# Interface edits in a minibinder against a sulfur carrier protein

The target was the bacterial molybdopterin synthase sulfur carrier subunit.

Target sequence: MADTATVRIPTPLRTLTGGQDEVKAAGGTVGELIENLEKSYPGIRDRLLDEKGVRRFVNIFVGDEDIRFLDGLKTPVKGGDQVAIVPAIAGG

Starting binder sequence: GPSPAERETIARKAAYYRRMIREGRAEDAFDNLLAQIAQAGITPEEAFGADDEELRRLMRGVRHRVPNPNDIRLRILAVQAVLAQ

A model of the two together, with the target as the first chain:
Amino acid sequence: MADTATVRIPTPLRTLTGGQDEVKAAGGTVGELIENLEKSYPGIRDRLLDEKGVRRFVNIFVGDEDIRFLDGLKTPVKGGDQVAIVPAIAGG
Amino acid sequence: GPSPAERETIARKAAYYRRMIREGRAEDAFDNLLAQIAQAGITPEEAFGADDEELRRLMRGVRHRVPNPNDIRLRILAVQAVLAQ
């Protein structure tokens, strides 16, 4: 449990998480965390990633910083971290 | 103006935008920022025409509309730096 992060799930993705607005996920990096989310919530990976990495209109924050400005999918995640998935298109 | 720590962050963000331009991926990178600016309710003209003092004022007015207004400000400053070259 010390190695799980809290992942905030935006409204458009909550049908994949059974309505949950937050879930726990293990993973030492954001990429690992997403793969572990996919095991628990099939379909979520494709909503976050495409062949180029994080989808253009999806932002993923570890704490207050978007991972695009860190190490991307290799960005470290520690137990107890807050990870937020934020779609950028939701009508401005 | 930006603090020394913020200047380092701006430089890191600017390096990201320069790399995206070099790799032919600038549209994806700028569209992501433009979408966040639109979510905040400000125009690209307001954002990219503002100095740091004005950006701080704009971000205070919209912090309840976006989850990370300081990140948006530093991204705008980074893009301004890239475009000034």

All structures and effects on binding described here were computed rather than measured.

## Binder helices 1 and 2 and the target's charged residues

The first variant was Lys13Trp/Asn32Tyr. In the starting design, which served as the initial reference, binder Lys13 formed a salt bridge with target Glu65 and lay against target Phe69, while binder Asn32 hydrogen-bonded to the target's Asn59 and Arg56 backbone. The pair was predicted to destabilize binding and was not kept. The binder could not be placed reliably, perhaps because bulky rings had displaced polar contacts, although either edit could have been responsible.

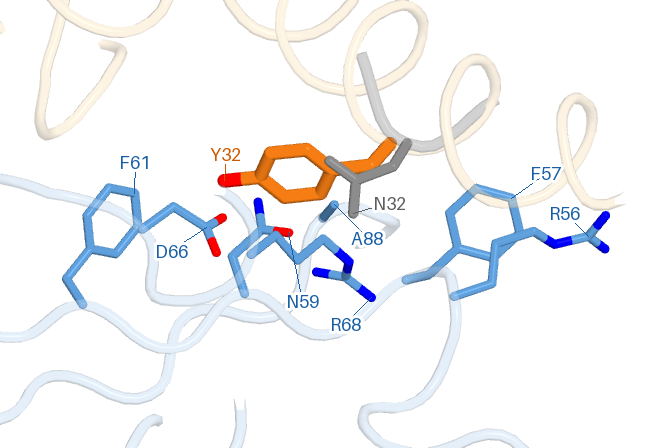
Asn32Tyr laid onto the reference pose, with the old side chain in gray, the new one in orange and target residues, including Arg56 and Asn59, in blue. The close-ups each come from a single predicted structure, whose polar contacts are dashed; the text follows the consensus of the predictions, so the two can differ.

Asp28Gln/Gln39Ser replaced an aspartate that formed a salt bridge with target Arg56 and a glutamine that grazed target Pro87. Predicted engagement was preserved, and the reference stood. Binder Gln28 still rested on Arg56 without the charge pairing, while binder Ser39 touched target Ala90 and hydrogen-bonded to its backbone. Either the salt bridge was dispensable or the new contacts offset its loss.

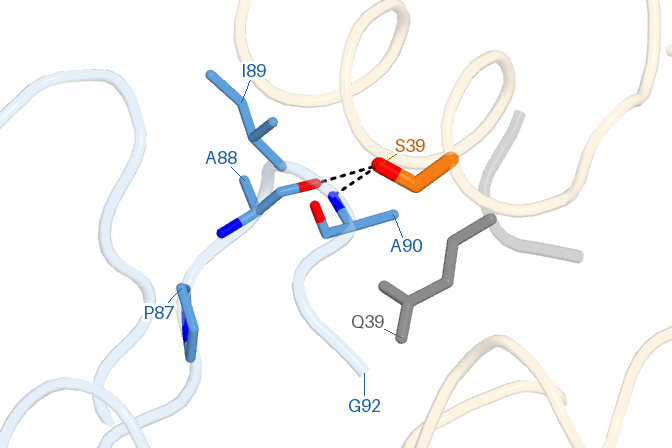
Gln39Ser beside target Pro87, Ala88, Ile89 and Ala90.

Asp28Ile/Asp31Met exchanged both binder aspartates that paired with target Arg56, of which Asp31 also lay against target Phe57. This variant was expected to bind worse and was discarded. No dependable arrangement of the complex emerged. Hydrophobic side chains cannot balance an arginine's charge, so Arg56 may need an acidic partner nearby.

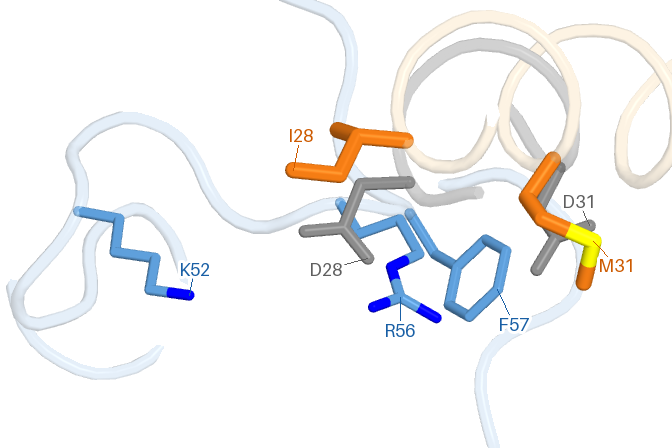
Asp28Ile/Asp31Met with target Lys52, Arg56 and Phe57.

Asn32Thr/Asp71Tyr altered the asparagine bonded to target Arg56 and Asn59, along with a helix 5 aspartate that touched target Phe61 near the like-charged Glu65. The computed effect on binding was destabilizing, and the edits were dropped. The binder's placement was uncertain. Threonine may have been too short to reach the asparagine's partners, or tyrosine too large for its site.

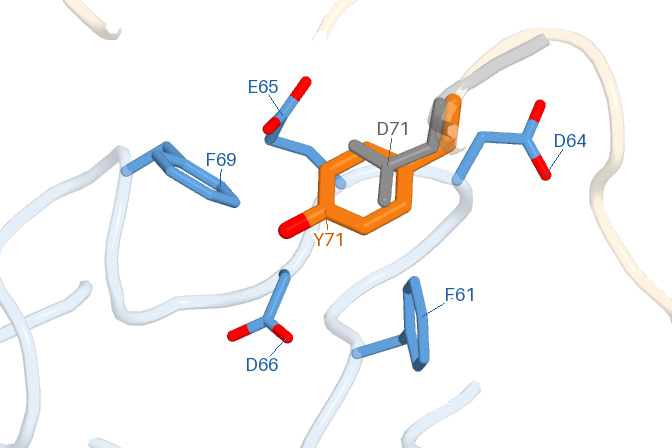
Asp71Tyr laid onto the reference pose, near target Phe61, Glu65 and Asp66.

In Tyr16Trp/Arg25Pro, the original helix 1 tyrosine lay against target Arg68 and Phe69, whereas the helix 2 arginine had no lasting target contact. Engagement was predicted to be impaired, so the reference was retained. With no trustworthy model of the complex, the cause remained open: the larger ring may have fitted poorly, or proline may have disturbed the binder's backbone.

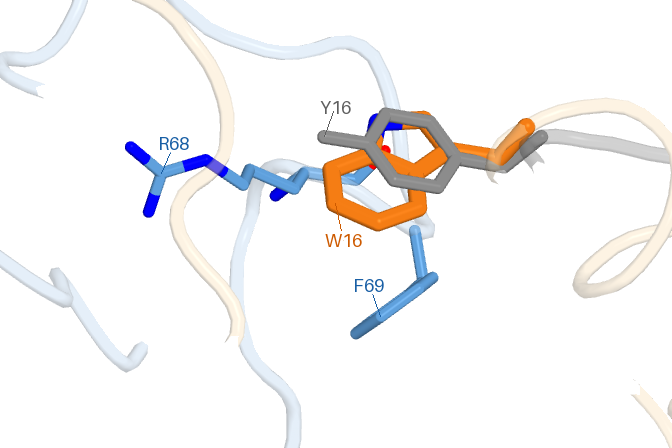
Tyr16Trp laid onto the reference pose, with target Arg68 and Phe69.

## Around the target's strands and C-terminal tail

Asn32Gln/Gln36Met lengthened the amide bonded to target Arg56 and Asn59 and replaced a helix 2 glutamine that only brushed Asn59. The variant was predicted to bind about equally well and was not adopted. Binder Gln32 kept the hydrogen bonds, suggesting that a longer amide could serve here. Binder Met36 lightly touched target Asn59 and Ala88, and binder Arg75 gained a salt bridge with target Asp66.

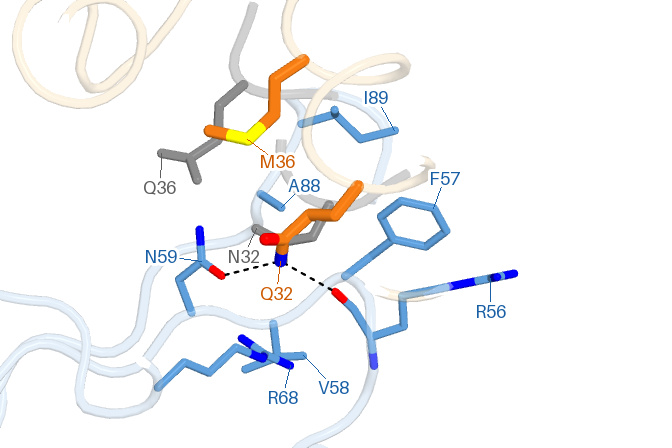
Asn32Gln/Gln36Met with target Arg56, Asn59 and Ala88.

Asn32Gln/Gln39Ile combined the same edit of the hydrogen-bonding asparagine with replacement of the glutamine beside target Pro87. This combination was computed to destabilize binding and was set aside. It yielded no reliable pose, and hence no contacts to explain the result, but the binder's tolerance of Gln32 appeared to depend on the accompanying edit.

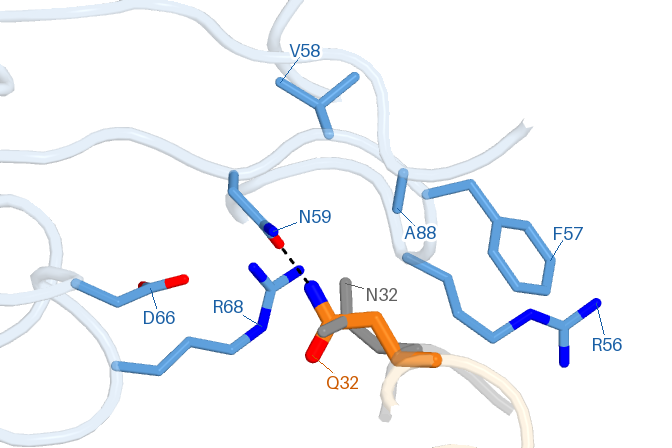
Asn32Gln among target Arg56, Phe57, Val58 and Asn59.

Gln39Ile/Asp71Ser again replaced the glutamine that skimmed target Pro87, now together with the aspartate on target Phe61. Modelled engagement was preserved, leaving the reference unchanged. Binder Ile39 settled against target Ala88 and Ile89, binder Ser71 scarcely reached Phe61, and binder Asp31 added packing against target Arg56. A gain along the target's tail may have balanced a loss at Phe61.

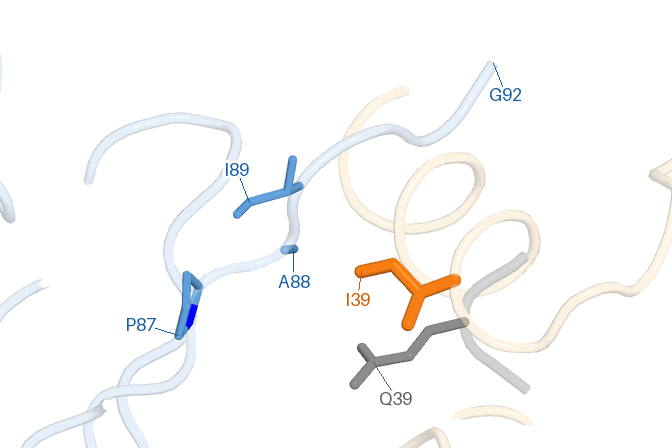
Gln39Ile beside target Pro87, Ala88 and Ile89.

Gln39Leu/Asn68Tyr changed the glutamine near target Pro87 and a binder loop asparagine that rested on target Phe61. The variant was predicted to bind far better and became the reference. Binder Leu39 lay along target Ala88, Ile89 and Ala90, and binder Tyr68 spread across the target's strand residues Phe61, Ala84 and Val86. Binder Asp71 now sat near target Asp66 instead of Glu65. Fuller coverage of nonpolar surface was the likely benefit, although this variant could not apportion it between the edits.

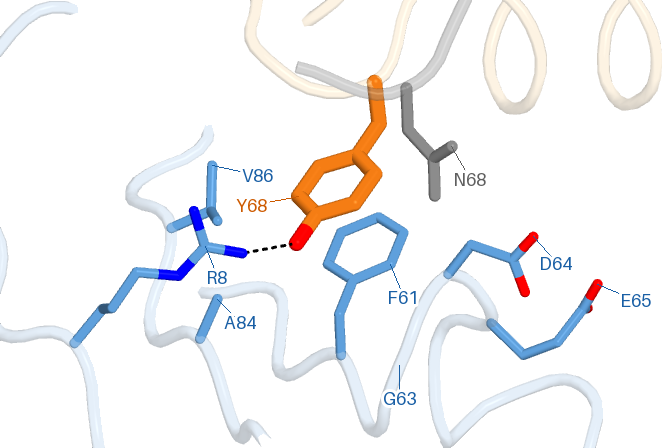
Asn68Tyr with target Phe61, Ala84 and Val86.

On that background, Lys13Arg/Gln36Met replaced the lysine contacting target Glu65 and Phe69 and a glutamine that now lay against target Ala88. The pair was predicted to stabilize binding, and both edits were carried forward into a new reference. Each new side chain kept its predecessor's partners. Elsewhere, binder Arg75 gained packing and a salt bridge with target Asp66, binder Asp71 was no longer close to that like charge, and binder Asp28 lost its packing against target Arg56. The benefit may thus have been indirect, through better charge pairing around Asp66.

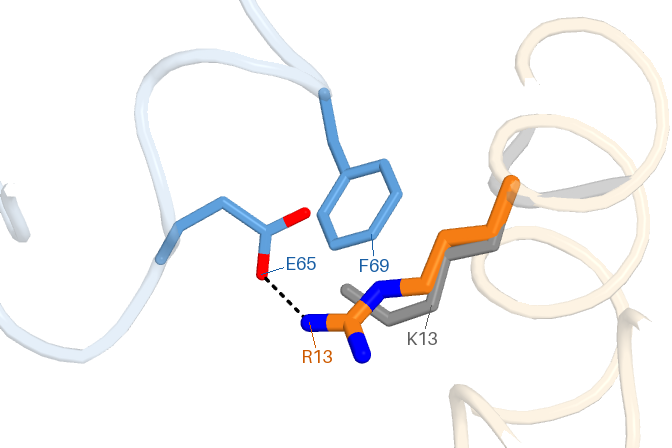
Lys13Arg with target Glu65 and Phe69.

## Binder helices 2 and 5

Leu39Gln/Ala81Glu reverted the leucine lying along target Ala88, Ile89 and Ala90 and changed a helix 5 alanine with no regular target contact. Engagement was expected to be preserved, and the reference stayed. Binder Gln39 hydrogen-bonded to the backbone of target Pro87, while binder Glu81 remained outside the interface. The target's tail seemed to accept a polar contact in place of nonpolar packing.

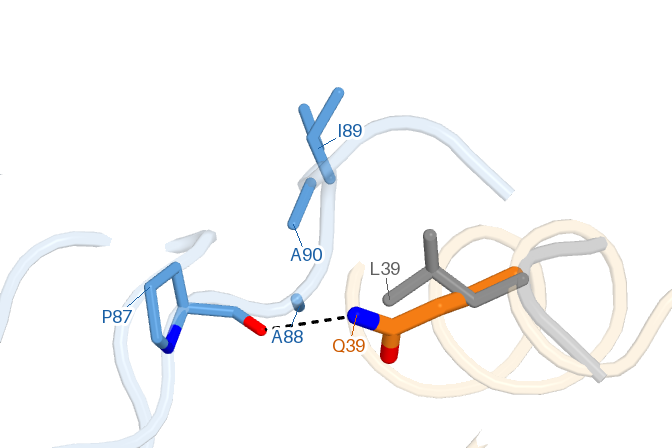
Leu39Gln beside target Pro87, Ala88, Ile89 and Ala90.

Asn70Glu/Ala81Glu altered two helix 5 residues, neither of which consistently touched the target. The variant was predicted to bind far worse and was rejected. No convincing pose was found, and the reference contacts offered no explanation. Added negative charge might have disturbed the binder or repelled the target's acidic loop.

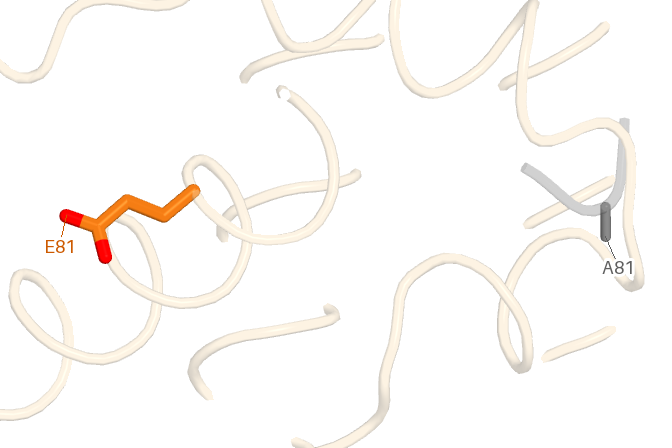
Ala81Glu laid onto the reference pose, with no target residue close enough to be drawn.

Asn32Leu/Asp71Leu put leucines in place of the asparagine bonded to target Arg56 and Asn59 and the aspartate on target Phe61. The computed effect was strongly destabilizing for binding, and neither edit was kept. The complex could not be modelled with confidence. A leucine side chain cannot form the asparagine's hydrogen bonds, which was a plausible cause, though the edit at binder position 71 may have contributed.

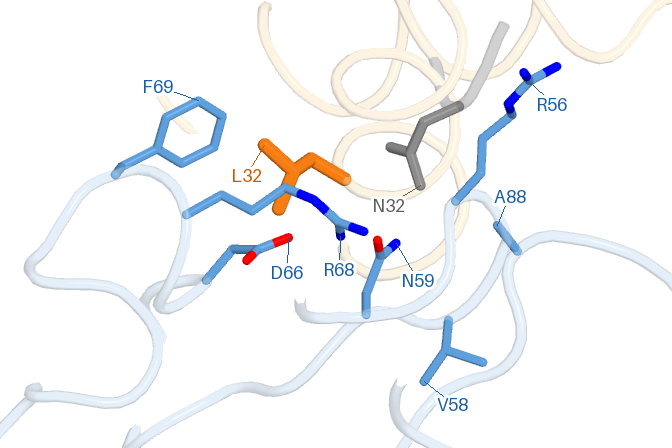
Asn32Leu laid onto the reference pose, near target Arg56, Val58 and Asn59.

Leu39Gln/Asn70Glu replaced the leucine on the target's tail and the helix 5 asparagine that lacked a stable partner. Predicted engagement was preserved, without a change of reference. Binder Gln39 only skimmed the target from Pro87 to Gly91, and binder Glu70 made no persistent contact. Each helix 5 glutamate had now been tolerated alongside Leu39Gln, suggesting that their combination had caused the earlier loss. The repeated tolerance of Gln39 also pointed to binder Tyr68 as the main source of the gain from Gln39Leu/Asn68Tyr.

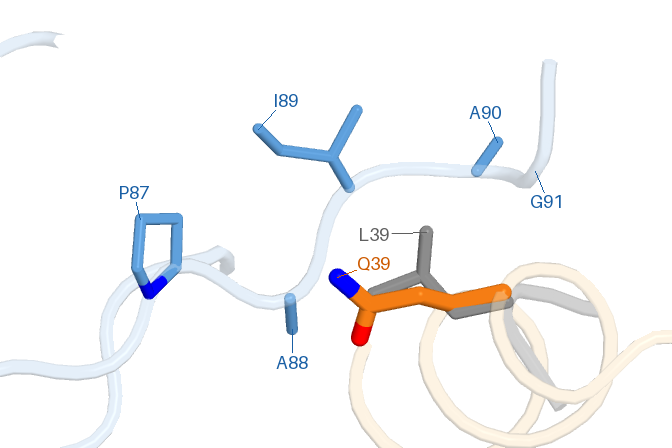
Leu39Gln with the target segment from Pro87 to Gly91.

Asn32Ser/Arg75Ile shortened the residue bonded to target Arg56 and Asn59 and replaced the arginine that paired with target Asp66 and leaned on target Phe69. This variant was expected to bind far worse and was not retained. Its position on the target was unresolved. Serine may have fallen short of the hydrogen-bond partners, and isoleucine could not supply the salt bridge, but these effects could not be separated.

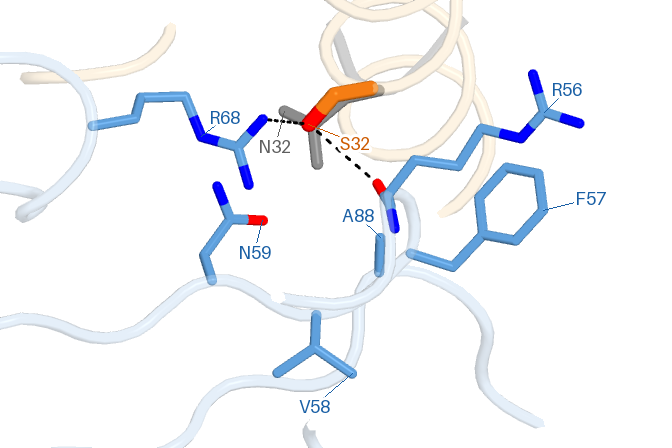
Asn32Ser with target Arg56, Phe57 and Asn59.

## Binder helix 2 and the loop before helix 5

Glu27Leu/Met36Gln changed a glutamate in marginal contact with target Arg56 and reverted the methionine on target Ala88. The edits were predicted to destabilize binding, so the reference held. Binder Leu27 had no sustained target contact, while binder Gln36 still lay against Ala88. These small differences explained little, although either less negative charge near Arg56 or a more polar neighbor for Ala88 could have mattered.

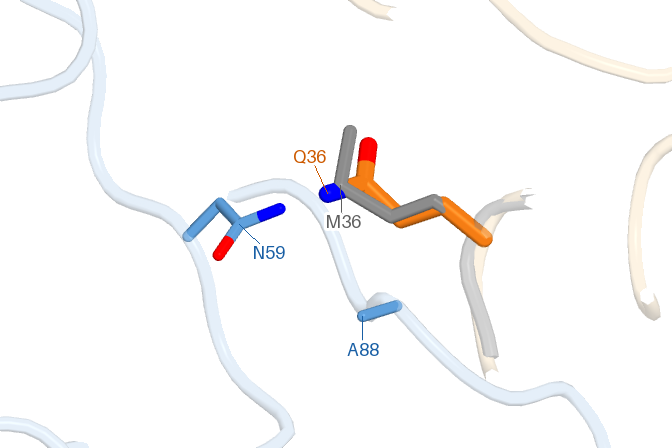
Met36Gln with target Asn59 and Ala88.

Arg19Asp/Tyr68Val reversed a helix 1 charge that had no steady target partner and replaced the tyrosine covering target Phe61 and Val86. Modelled engagement was severely impaired, and the variant was discarded. Binder Val68 touched Phe61 but no longer Val86, binder Asp19 stayed off the interface, and binder Asp28 regained packing against target Arg56. Loss of the ring's reach was the likeliest cause, though an effect of the charge reversal was not excluded.

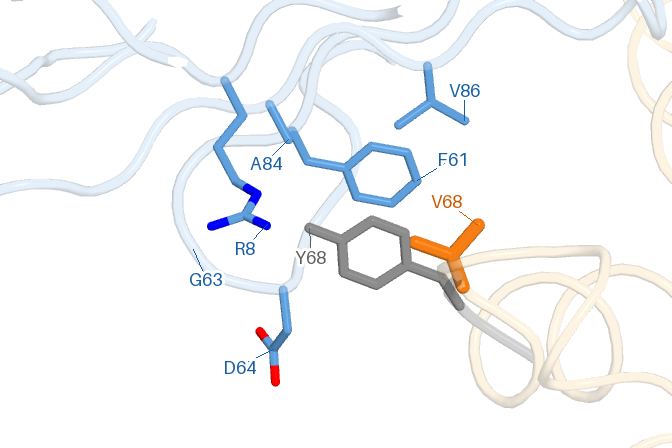
Tyr68Val with target Phe61, Ala84 and Val86.

Asp28Glu/Met36Leu altered an aspartate that, in this reference, formed salt bridges with target Lys52 and Arg56, together with the methionine on target Ala88. The variant was predicted to bind about equally well, and the reference remained. Binder Glu28 rested against Arg56 without the salt bridges, and binder Leu36 kept the Ala88 contact. As with Asp28Gln, charge pairing from this position seemed dispensable, and leucine appeared an adequate substitute for methionine.

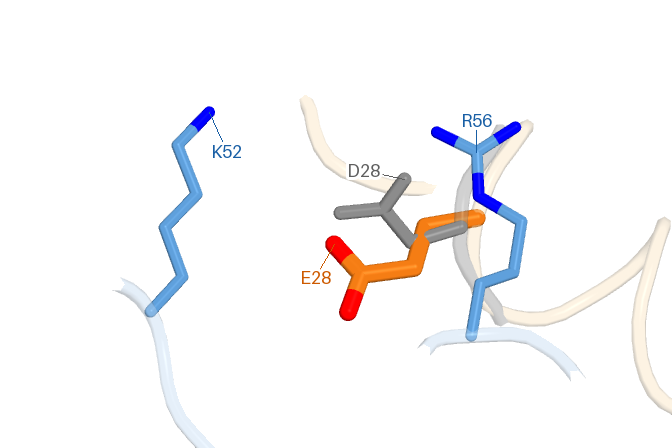
Asp28Glu with target Lys52 and Arg56.

Met36Trp/Tyr68Ile enlarged the residue on target Ala88 and replaced the tyrosine on target Phe61 and Val86. The predicted effect was strongly destabilizing for binding, and the edits were dropped. Binder Trp36 reached target Asn59 as well as Ala88, but binder Ile68 had no consistent target contact. As with valine, a branched aliphatic side chain seemed unable to stand in for the ring, although the tryptophan might also have shifted the binder.

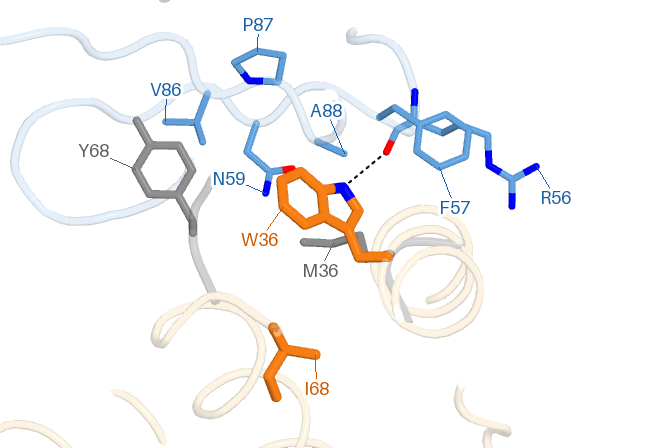
Met36Trp/Tyr68Ile, with the reference binder laid onto the new pose, near target Asn59, Val86 and Ala88.

## The interface as a whole

The best design overall carried Lys13Arg/Gln36Met/Gln39Leu/Asn68Tyr and was predicted to bind far better than the starting design, with a confidently modelled interface.

Final binder sequence: GPSPAERETIARRAAYYRRMIREGRAEDAFDNLLAMIALAGITPEEAFGADDEELRRLMRGVRHRVPYPNDIRLRILAVQAVLAQ

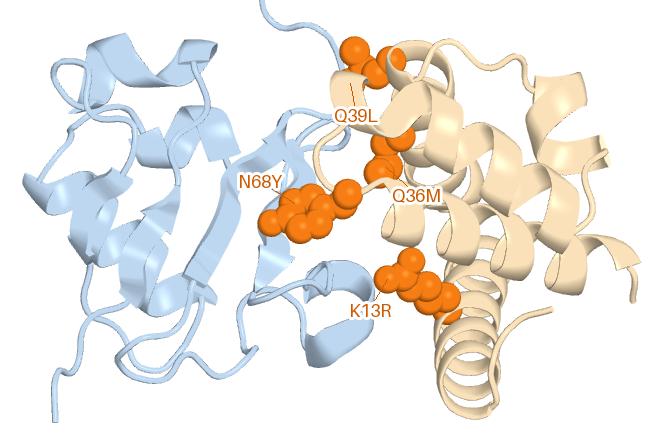
The final complex, with the target in pale blue, the binder in pale orange and the side chains that differ from the start as orange spheres.

The predictions favored a binder that covered the target's nonpolar strand surface while satisfying the polar groups nearby. The clearest preference was for tyrosine at binder position 68, across target Phe61 and Val86, supported by binder Pro67 and Asp71. At position 36, methionine or leucine suited target Ala88. Position 39 was more permissive, with leucine and glutamine faring similarly along the target's tail.

Among the polar contacts, the predictions favored asparagine at binder position 32 for the target's Asn59 and Arg56 backbone, and an acid facing the Arg56 side chain, with binder Asp31 apparently sufficient when Asp28 changed. Basic residues at binder positions 13 and 75 paired with target Glu65 and Asp66 and, together with binder Tyr16 and Tyr17, surrounded target Phe69.

The disfavored variants placed valine or isoleucine at binder position 68, removed the amide at 32, stripped the acids from both 28 and 31, or added glutamates at both 70 and 81. Tryptophan at 13, 16 or 36, proline at 25 and isoleucine at 75 also appeared only in variants with weaker predicted binding. Because every variant carried two edits, these cautions apply most firmly to the combinations tried.